A nanobody against the exodeoxyribonuclease 7 small subunit

The starting design was a nanobody that lay across the helices of the bacterial exodeoxyribonuclease 7 small subunit, making most of its contacts through CDR3. All complexes described here were modeled, and every binding outcome is a prediction drawn from them.

Target sequence: MNKKLKITDEIKKLSFEEALSELEQIVENLERGDIELEDSISIYEKGVILKAHCEDKLKTAKMKIDKIISHPDGDFSSEPLDEI

Starting nanobody: EVQLLESGGGLVQPGGSLRLSCAASGRTSRLRTMGWFRQAPGKGREFVATIQLREGSTYYGDSVKGRFTISRDNSKNTAYLQMNSLRAEDTAVYYCAAIQISLPRLTSPSLYRYWGQGTQVTVSS

Numbering is sequential along each chain, not by an antibody scheme. In CDR3, Ile99, Gln100 and Ile101 gathered around the target's Gln25, Leu103 rested against its Ser42, Ile43 and Lys46, and Leu111 lay over its Ile35 and Asp39. The nanobody's Arg54 and Arg113 formed salt bridges with the target's Glu18 and Glu28, respectively. Each mutant was made from, and compared with, the best design so far, the incumbent.

The first mutant, p.Leu111Phe, scored below the starting design. Leucine had covered the target's Ile35 and Asp39 while its backbone hydrogen-bonded to Asn29. With phenylalanine, the complex could not be modeled reliably, perhaps because a rigid ring fitted this spot poorly.

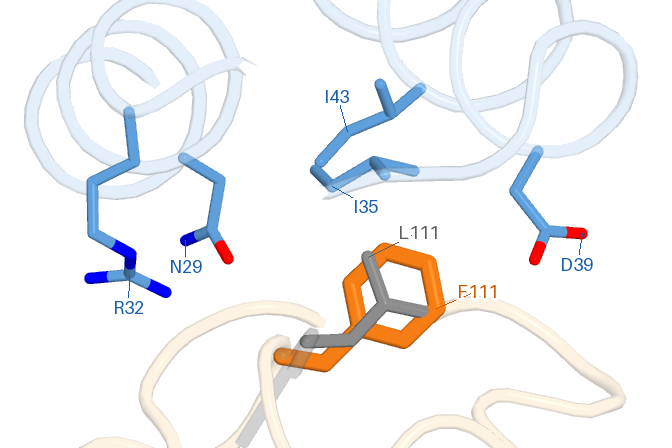
The p.Leu111Phe mutation near Asn29, Ile35 and Asp39, with the old side chain in gray, the new one in orange and target residues in blue. These views use one predicted model apiece and draw its polar contacts as dashes; the text goes by what most predictions agree on, which may be fewer bonds.

Together, p.Gln100Gly and p.Leu111Ile were expected to help. Gly100 gave up glutamine's hydrogen bond to the target's Ser21 and bonded to Gln25 through its backbone, while Ile111 kept only the Asp39 contact. Ile101 also reached the target's Asn29. The loop may have settled differently, though neither mutation could be credited alone. This became the incumbent.

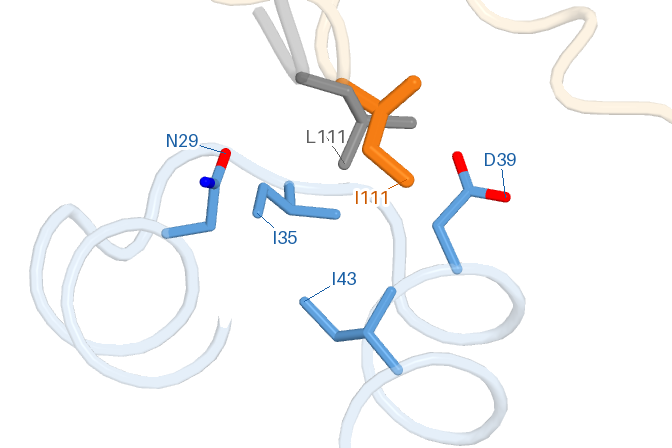
The p.Leu111Ile mutation beside the target's Asn29, Ile35, Asp39 and Ile43.

Combining p.Ser102Ile with p.Arg113Gln was expected to give a far weaker binder. Ser102 had made backbone hydrogen bonds to the target's Glu22 and Lys46, and isoleucine lost the one to Glu22. Gln113 reduced the Glu28 salt bridge to a hydrogen bond. Either loss could have contributed.

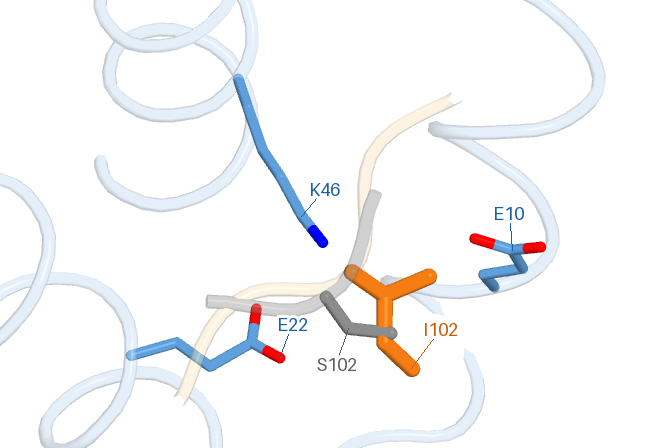
The p.Ser102Ile mutation with the target's Glu10, Glu22 and Lys46.

A mutant carrying p.Arg32Tyr and p.Ile101Met scored far below the incumbent and had no dependable placement. The nanobody's Arg32, in CDR1, had hovered near the target's Glu18 and Glu22, while Ile101 had nestled among Gln25, Ile26, Asn29 and Ile43. Losing a complementary charge or a compact hydrophobic anchor could explain the result.

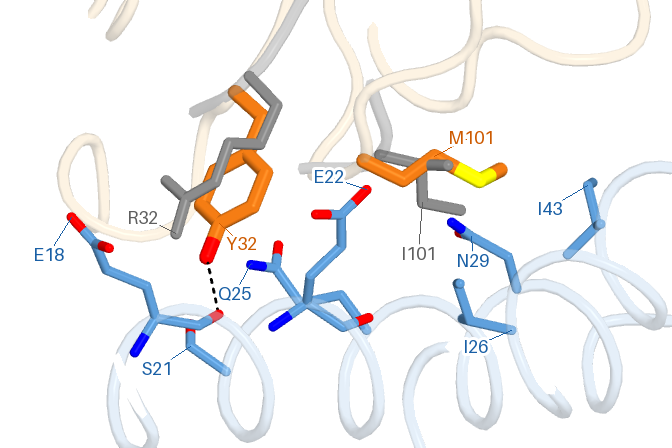
The p.Ile101Met and p.Arg32Tyr mutations near the target's Glu18, Glu22, Gln25, Ile26 and Ile43.

On its own, p.Gly100Phe was expected to make little difference. The ring leaned on the target's Gln25, replacing glycine's backbone bond, and small gains and losses elsewhere seemed to cancel. There was apparently room for bulk here. Glycine stayed.

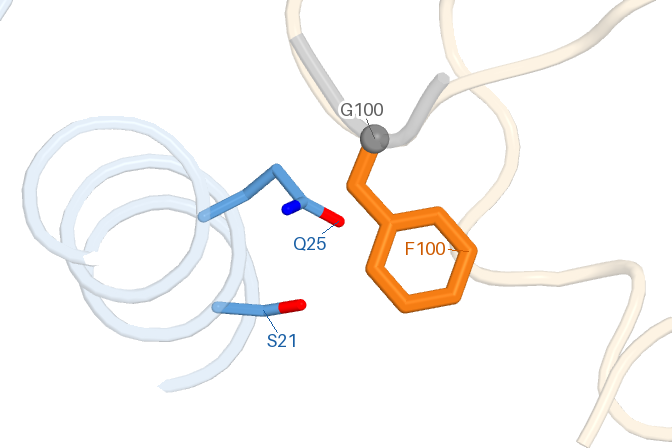
The p.Gly100Phe mutation beside the target's Ser21 and Gln25.

The combination of p.Ile101Pro, p.Leu103Phe and p.Arg113Tyr was expected to hurt badly. No credible complex emerged. It replaced both aliphatic side chains touching the target's Ile43 and removed the charge facing Glu28, and proline may also have distorted the loop. The causes could not be separated.

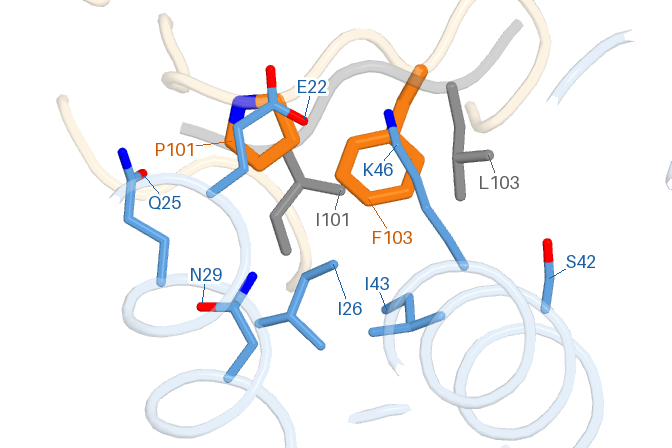
The p.Ile101Pro and p.Leu103Phe mutations near the target's Gln25, Ile26, Ser42, Ile43 and Lys46.

With p.Gly100Asn and p.Ile111Leu, the mutant scored about level with the incumbent. Asn100 hydrogen-bonded to the target's Ser21, and the restored leucine touched Ile35, Asp39 and Ile43, but Ile101 slipped from Asn29 and Arg54 from Leu14. The new contacts brought no clear net gain, so Gly100 and Ile111 remained.

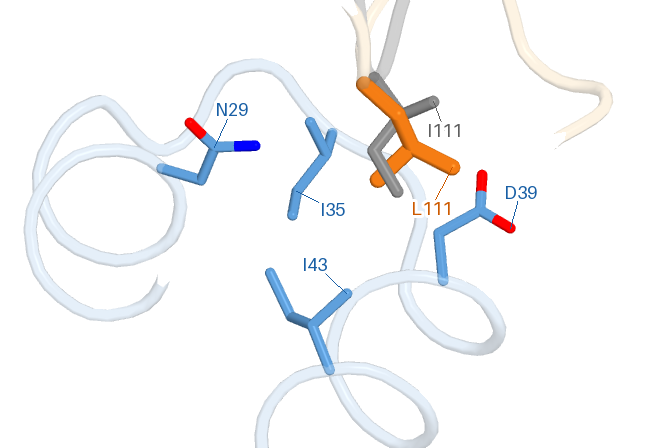
The p.Ile111Leu mutation with the target's Asn29, Ile35, Asp39 and Ile43.

A mutant with p.Arg30Ser, p.Arg54Lys and p.Ser102Gly was expected to be a weaker binder. Arg30 had engaged the target's Gln25, whereas serine made no lasting contact. Lys54 lost the Glu18 salt bridge and only grazed Leu14. Gly102 preserved the backbone bonds, which put more suspicion on the arginine replacements.

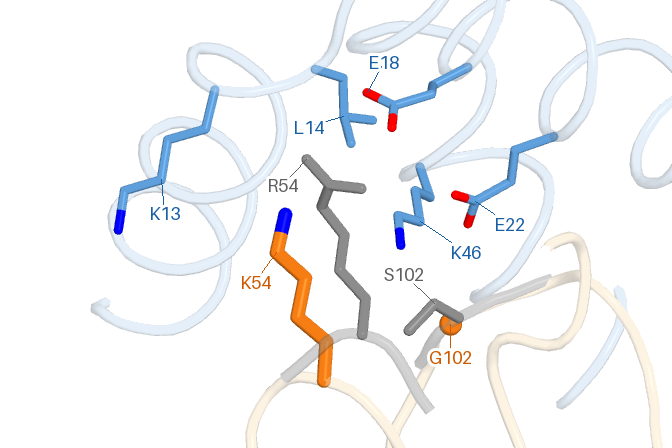
The p.Ser102Gly and p.Arg54Lys mutations near the target's Leu14, Glu18, Glu22 and Lys46.

The mutations p.Arg30Leu, p.Ser102Gly and p.Ser108Val together scored below the incumbent. Leu30 left the target's Gln25 for Glu18, setting a hydrocarbon against an acid. Gly102 again kept its bonds, and Val108, like serine, only skimmed Asp39. Losing Arg30 was a plausible cause, although a cost from glycine's flexibility could not be excluded.

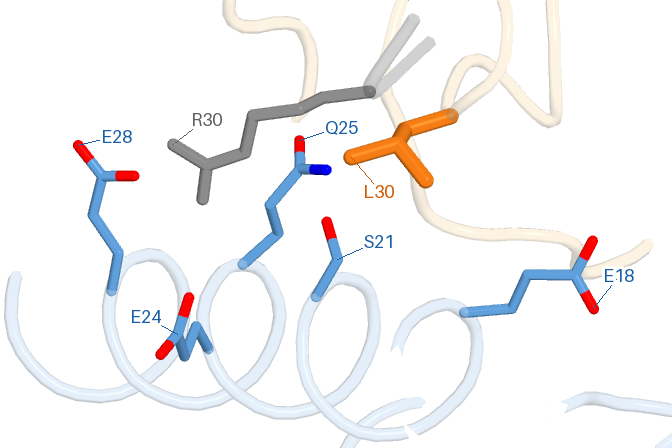
The p.Arg30Leu mutation near the target's Glu18, Ser21, Gln25 and Glu28.

Introducing p.Arg30Ser, p.Arg54Ser and p.Glu55Gly was expected to hurt considerably. All three positions lost steady contact with the target. Glu55 had sat close to the like charge of the target's Glu10, but any relief from removing it was presumably outweighed by losing the arginines' hold on Gln25, Leu14 and Glu18.

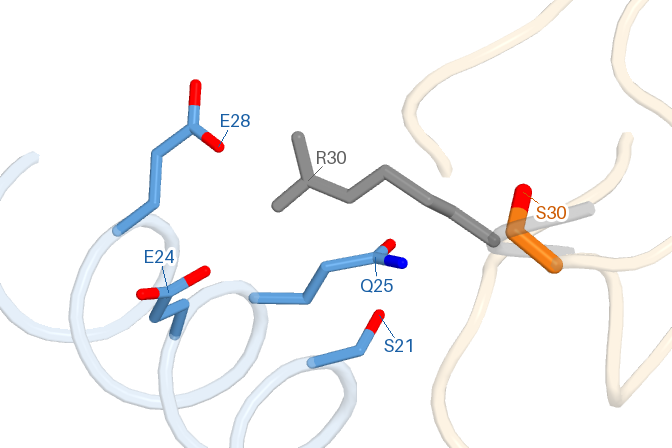
The p.Arg30Ser mutation with the target's Ser21, Glu24, Gln25 and Glu28.

The pair p.Ser108Tyr and p.Ser110Gln scored far below the incumbent. Ser108 had brushed the target's Glu36 and Asp39, and the backbone of Ser110 had bonded to the target's Arg32. The mutant could not be placed with confidence, and those light contacts did not explain why.

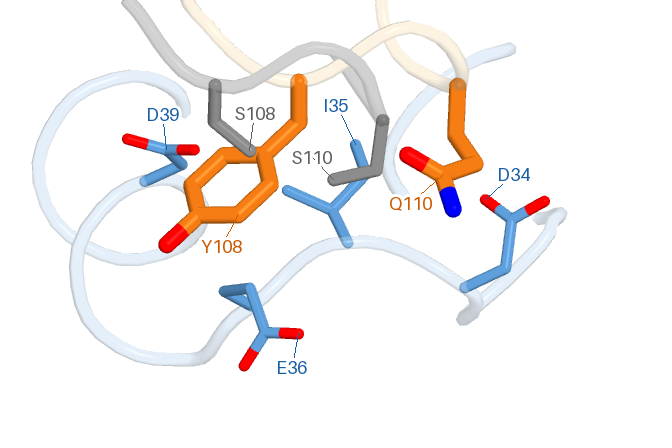
The p.Ser110Gln and p.Ser108Tyr mutations near the target's Asp34, Ile35, Glu36 and Asp39.

A much weaker binder was expected from p.Gly100Thr with p.Arg113Tyr. Thr100 hydrogen-bonded to the target's Asn29, and Tyr113 abandoned Glu28 to lie against the target's Arg32. In the nanobody, Arg54 switched from Glu18 to Glu22, Ile101 lost Gln25, and Ser102 lost its Glu22 bond. The whole interface seemed to have shifted.

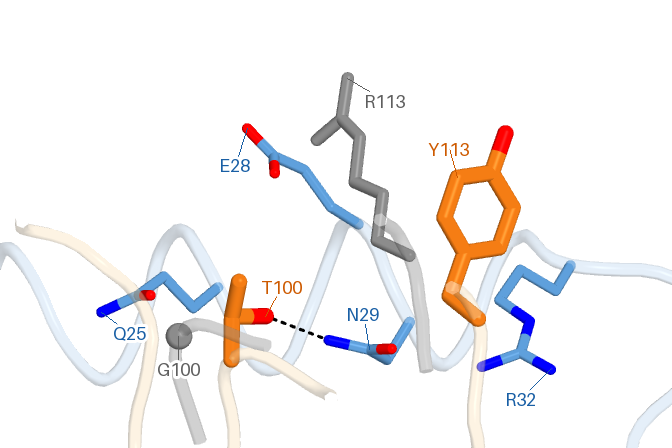
The p.Gly100Thr and p.Arg113Tyr mutations with the target's Gln25, Glu28, Asn29 and Arg32.

The mutant bearing p.Ser108Asn, p.Ser110Gly and p.Arg113Ile scored about the same as the incumbent and was not kept. Ile113 traded the salt bridge with the target's Glu28 for contact with Asn29, and Gly110 retained its backbone bond. Asn108 gained hydrogen bonds to Glu36 and Asp39, which may have compensated. The Glu28 bridge thus appeared dispensable in this setting.

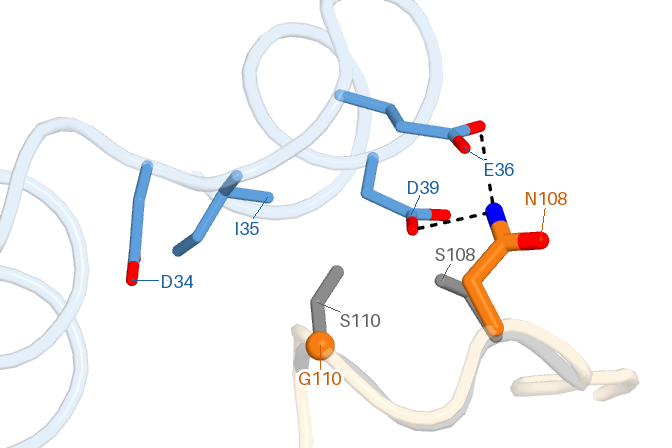
The p.Ser110Gly and p.Ser108Asn mutations beside the target's Asp34, Ile35, Glu36 and Asp39.

The single mutation p.Ser108Arg was expected to give a stronger binder. Where serine had hardly reached the target, arginine lay along Glu36, Glu38 and Asp39 and formed salt bridges with the latter two. A long, positively charged side chain seemed well matched to this acidic cluster, and the mutant became the incumbent.

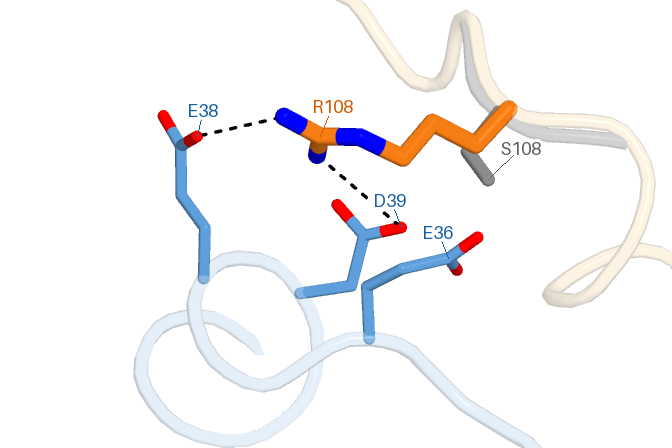
The p.Ser108Arg mutation with the target's Glu36, Glu38 and Asp39.

Taken together, p.Ile99Thr, p.Ser102Met and p.Leu103Val were expected to hurt severely, and no convincing complex resulted. Ile99 had been peripheral, so the other positions were likelier causes. Methionine may have crowded the backbone bonds to the target's Glu22 and Lys46, or valine may have fallen short of Ser42 and Ile43.

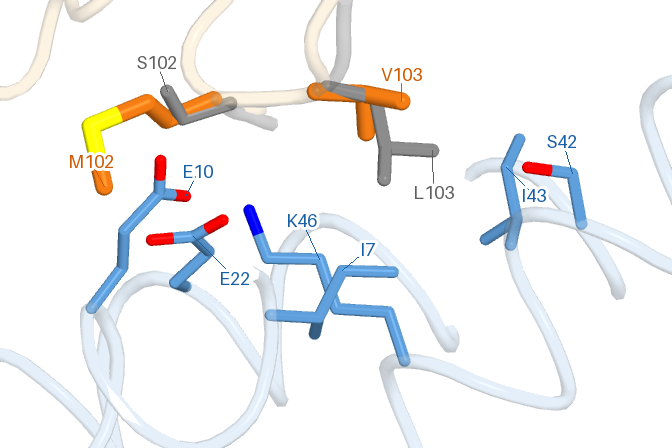
The p.Leu103Val and p.Ser102Met mutations near the target's Glu22, Ser42, Ile43 and Lys46.

A mutant combining p.Met34Arg, p.Ile99Leu and p.Ser110Arg scored above the incumbent and replaced it. Position 34 made no steady target contact before or after, and Leu99, like isoleucine, just grazed the target's Asn29. Ser110 had by now only skirted Asp34, Ile35 and Glu36, whereas arginine settled against Ile35. That was the clearest change, though the others could have acted indirectly.

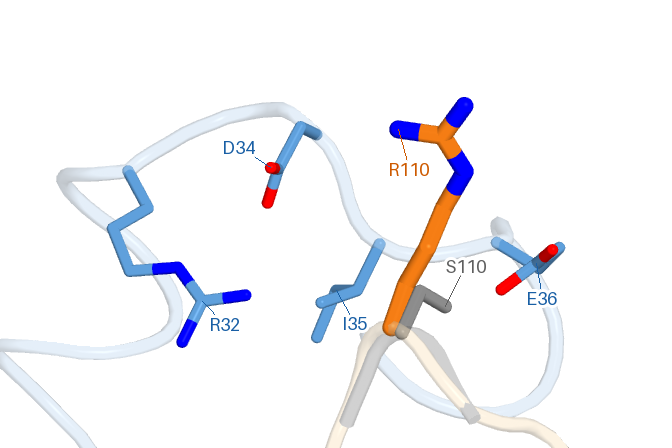
The p.Ser110Arg mutation near the target's Arg32, Asp34, Ile35 and Glu36.

With p.Arg110Ile alone, the design scored far below the incumbent. Isoleucine left the target's Ile35 for Asp34 and made a backbone bond to the target's Arg32. Meanwhile, Arg108 lost its snug contact with Glu38, despite a new bridge to Glu36, and Ile101 lost Ile43. Arginine probably suited this acidic loop better and helped hold CDR3 in position, so it stayed.

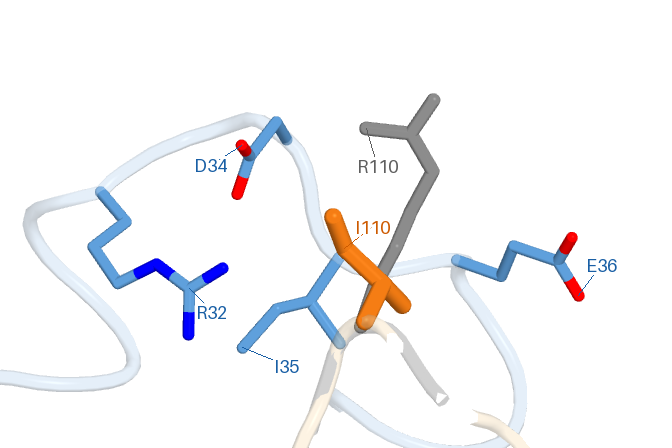
The p.Arg110Ile mutation beside the target's Arg32, Asp34, Ile35 and Glu36.

The best design overall carried p.Met34Arg, p.Ile99Leu, p.Gln100Gly, p.Ser108Arg, p.Ser110Arg and p.Leu111Ile. It was expected to be a far stronger binder than the starting nanobody, and its interface was modeled with confidence.

Final nanobody: EVQLLESGGGLVQPGGSLRLSCAASGRTSRLRTRGWFRQAPGKGREFVATIQLREGSTYYGDSVKGRFTISRDNSKNTAYLQMNSLRAEDTAVYYCAALGISLPRLTRPRIYRYWGQGTQVTVSS

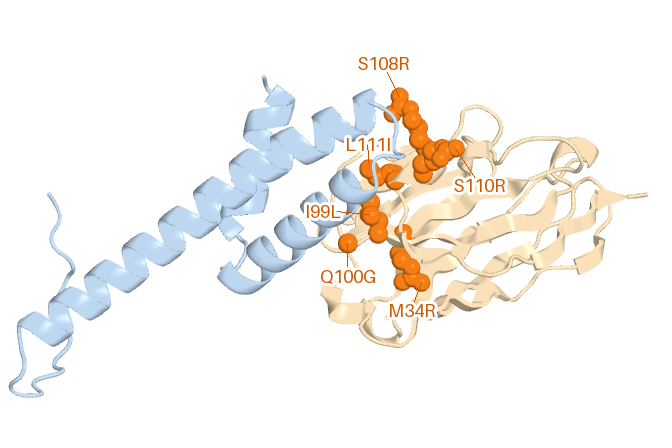
The whole final complex, with the target in pale blue, the nanobody in pale orange and side chains that differ from the start as orange spheres.

Overall, the predictions favored an aliphatic center flanked by positive charge. The nanobody's Ile101 and Leu103 covered the target's Ile26, Ile43 and Ile7, with a small Ser102 between them whose backbone bonded to Glu22 and Lys46. Position 111 suited isoleucine or leucine against the target's Ile35 and Asp39, while position 100 tolerated quite different side chains.

The best-isolated preferences were for arginine at 108, facing the target's Glu38 and Asp39, and arginine over isoleucine at 110, against its Ile35. The predictions also favored keeping the nanobody's Arg30, Arg32 and Arg54 toward the target's Gln25, Glu22 and Glu18, respectively, while Arg113 seemed replaceable in some company. They argued against phenylalanine at 111 and, on the less direct evidence of combined mutations, against bulk at 102, altering Ile101 or Leu103, and stripping arginines from CDR1 and CDR2.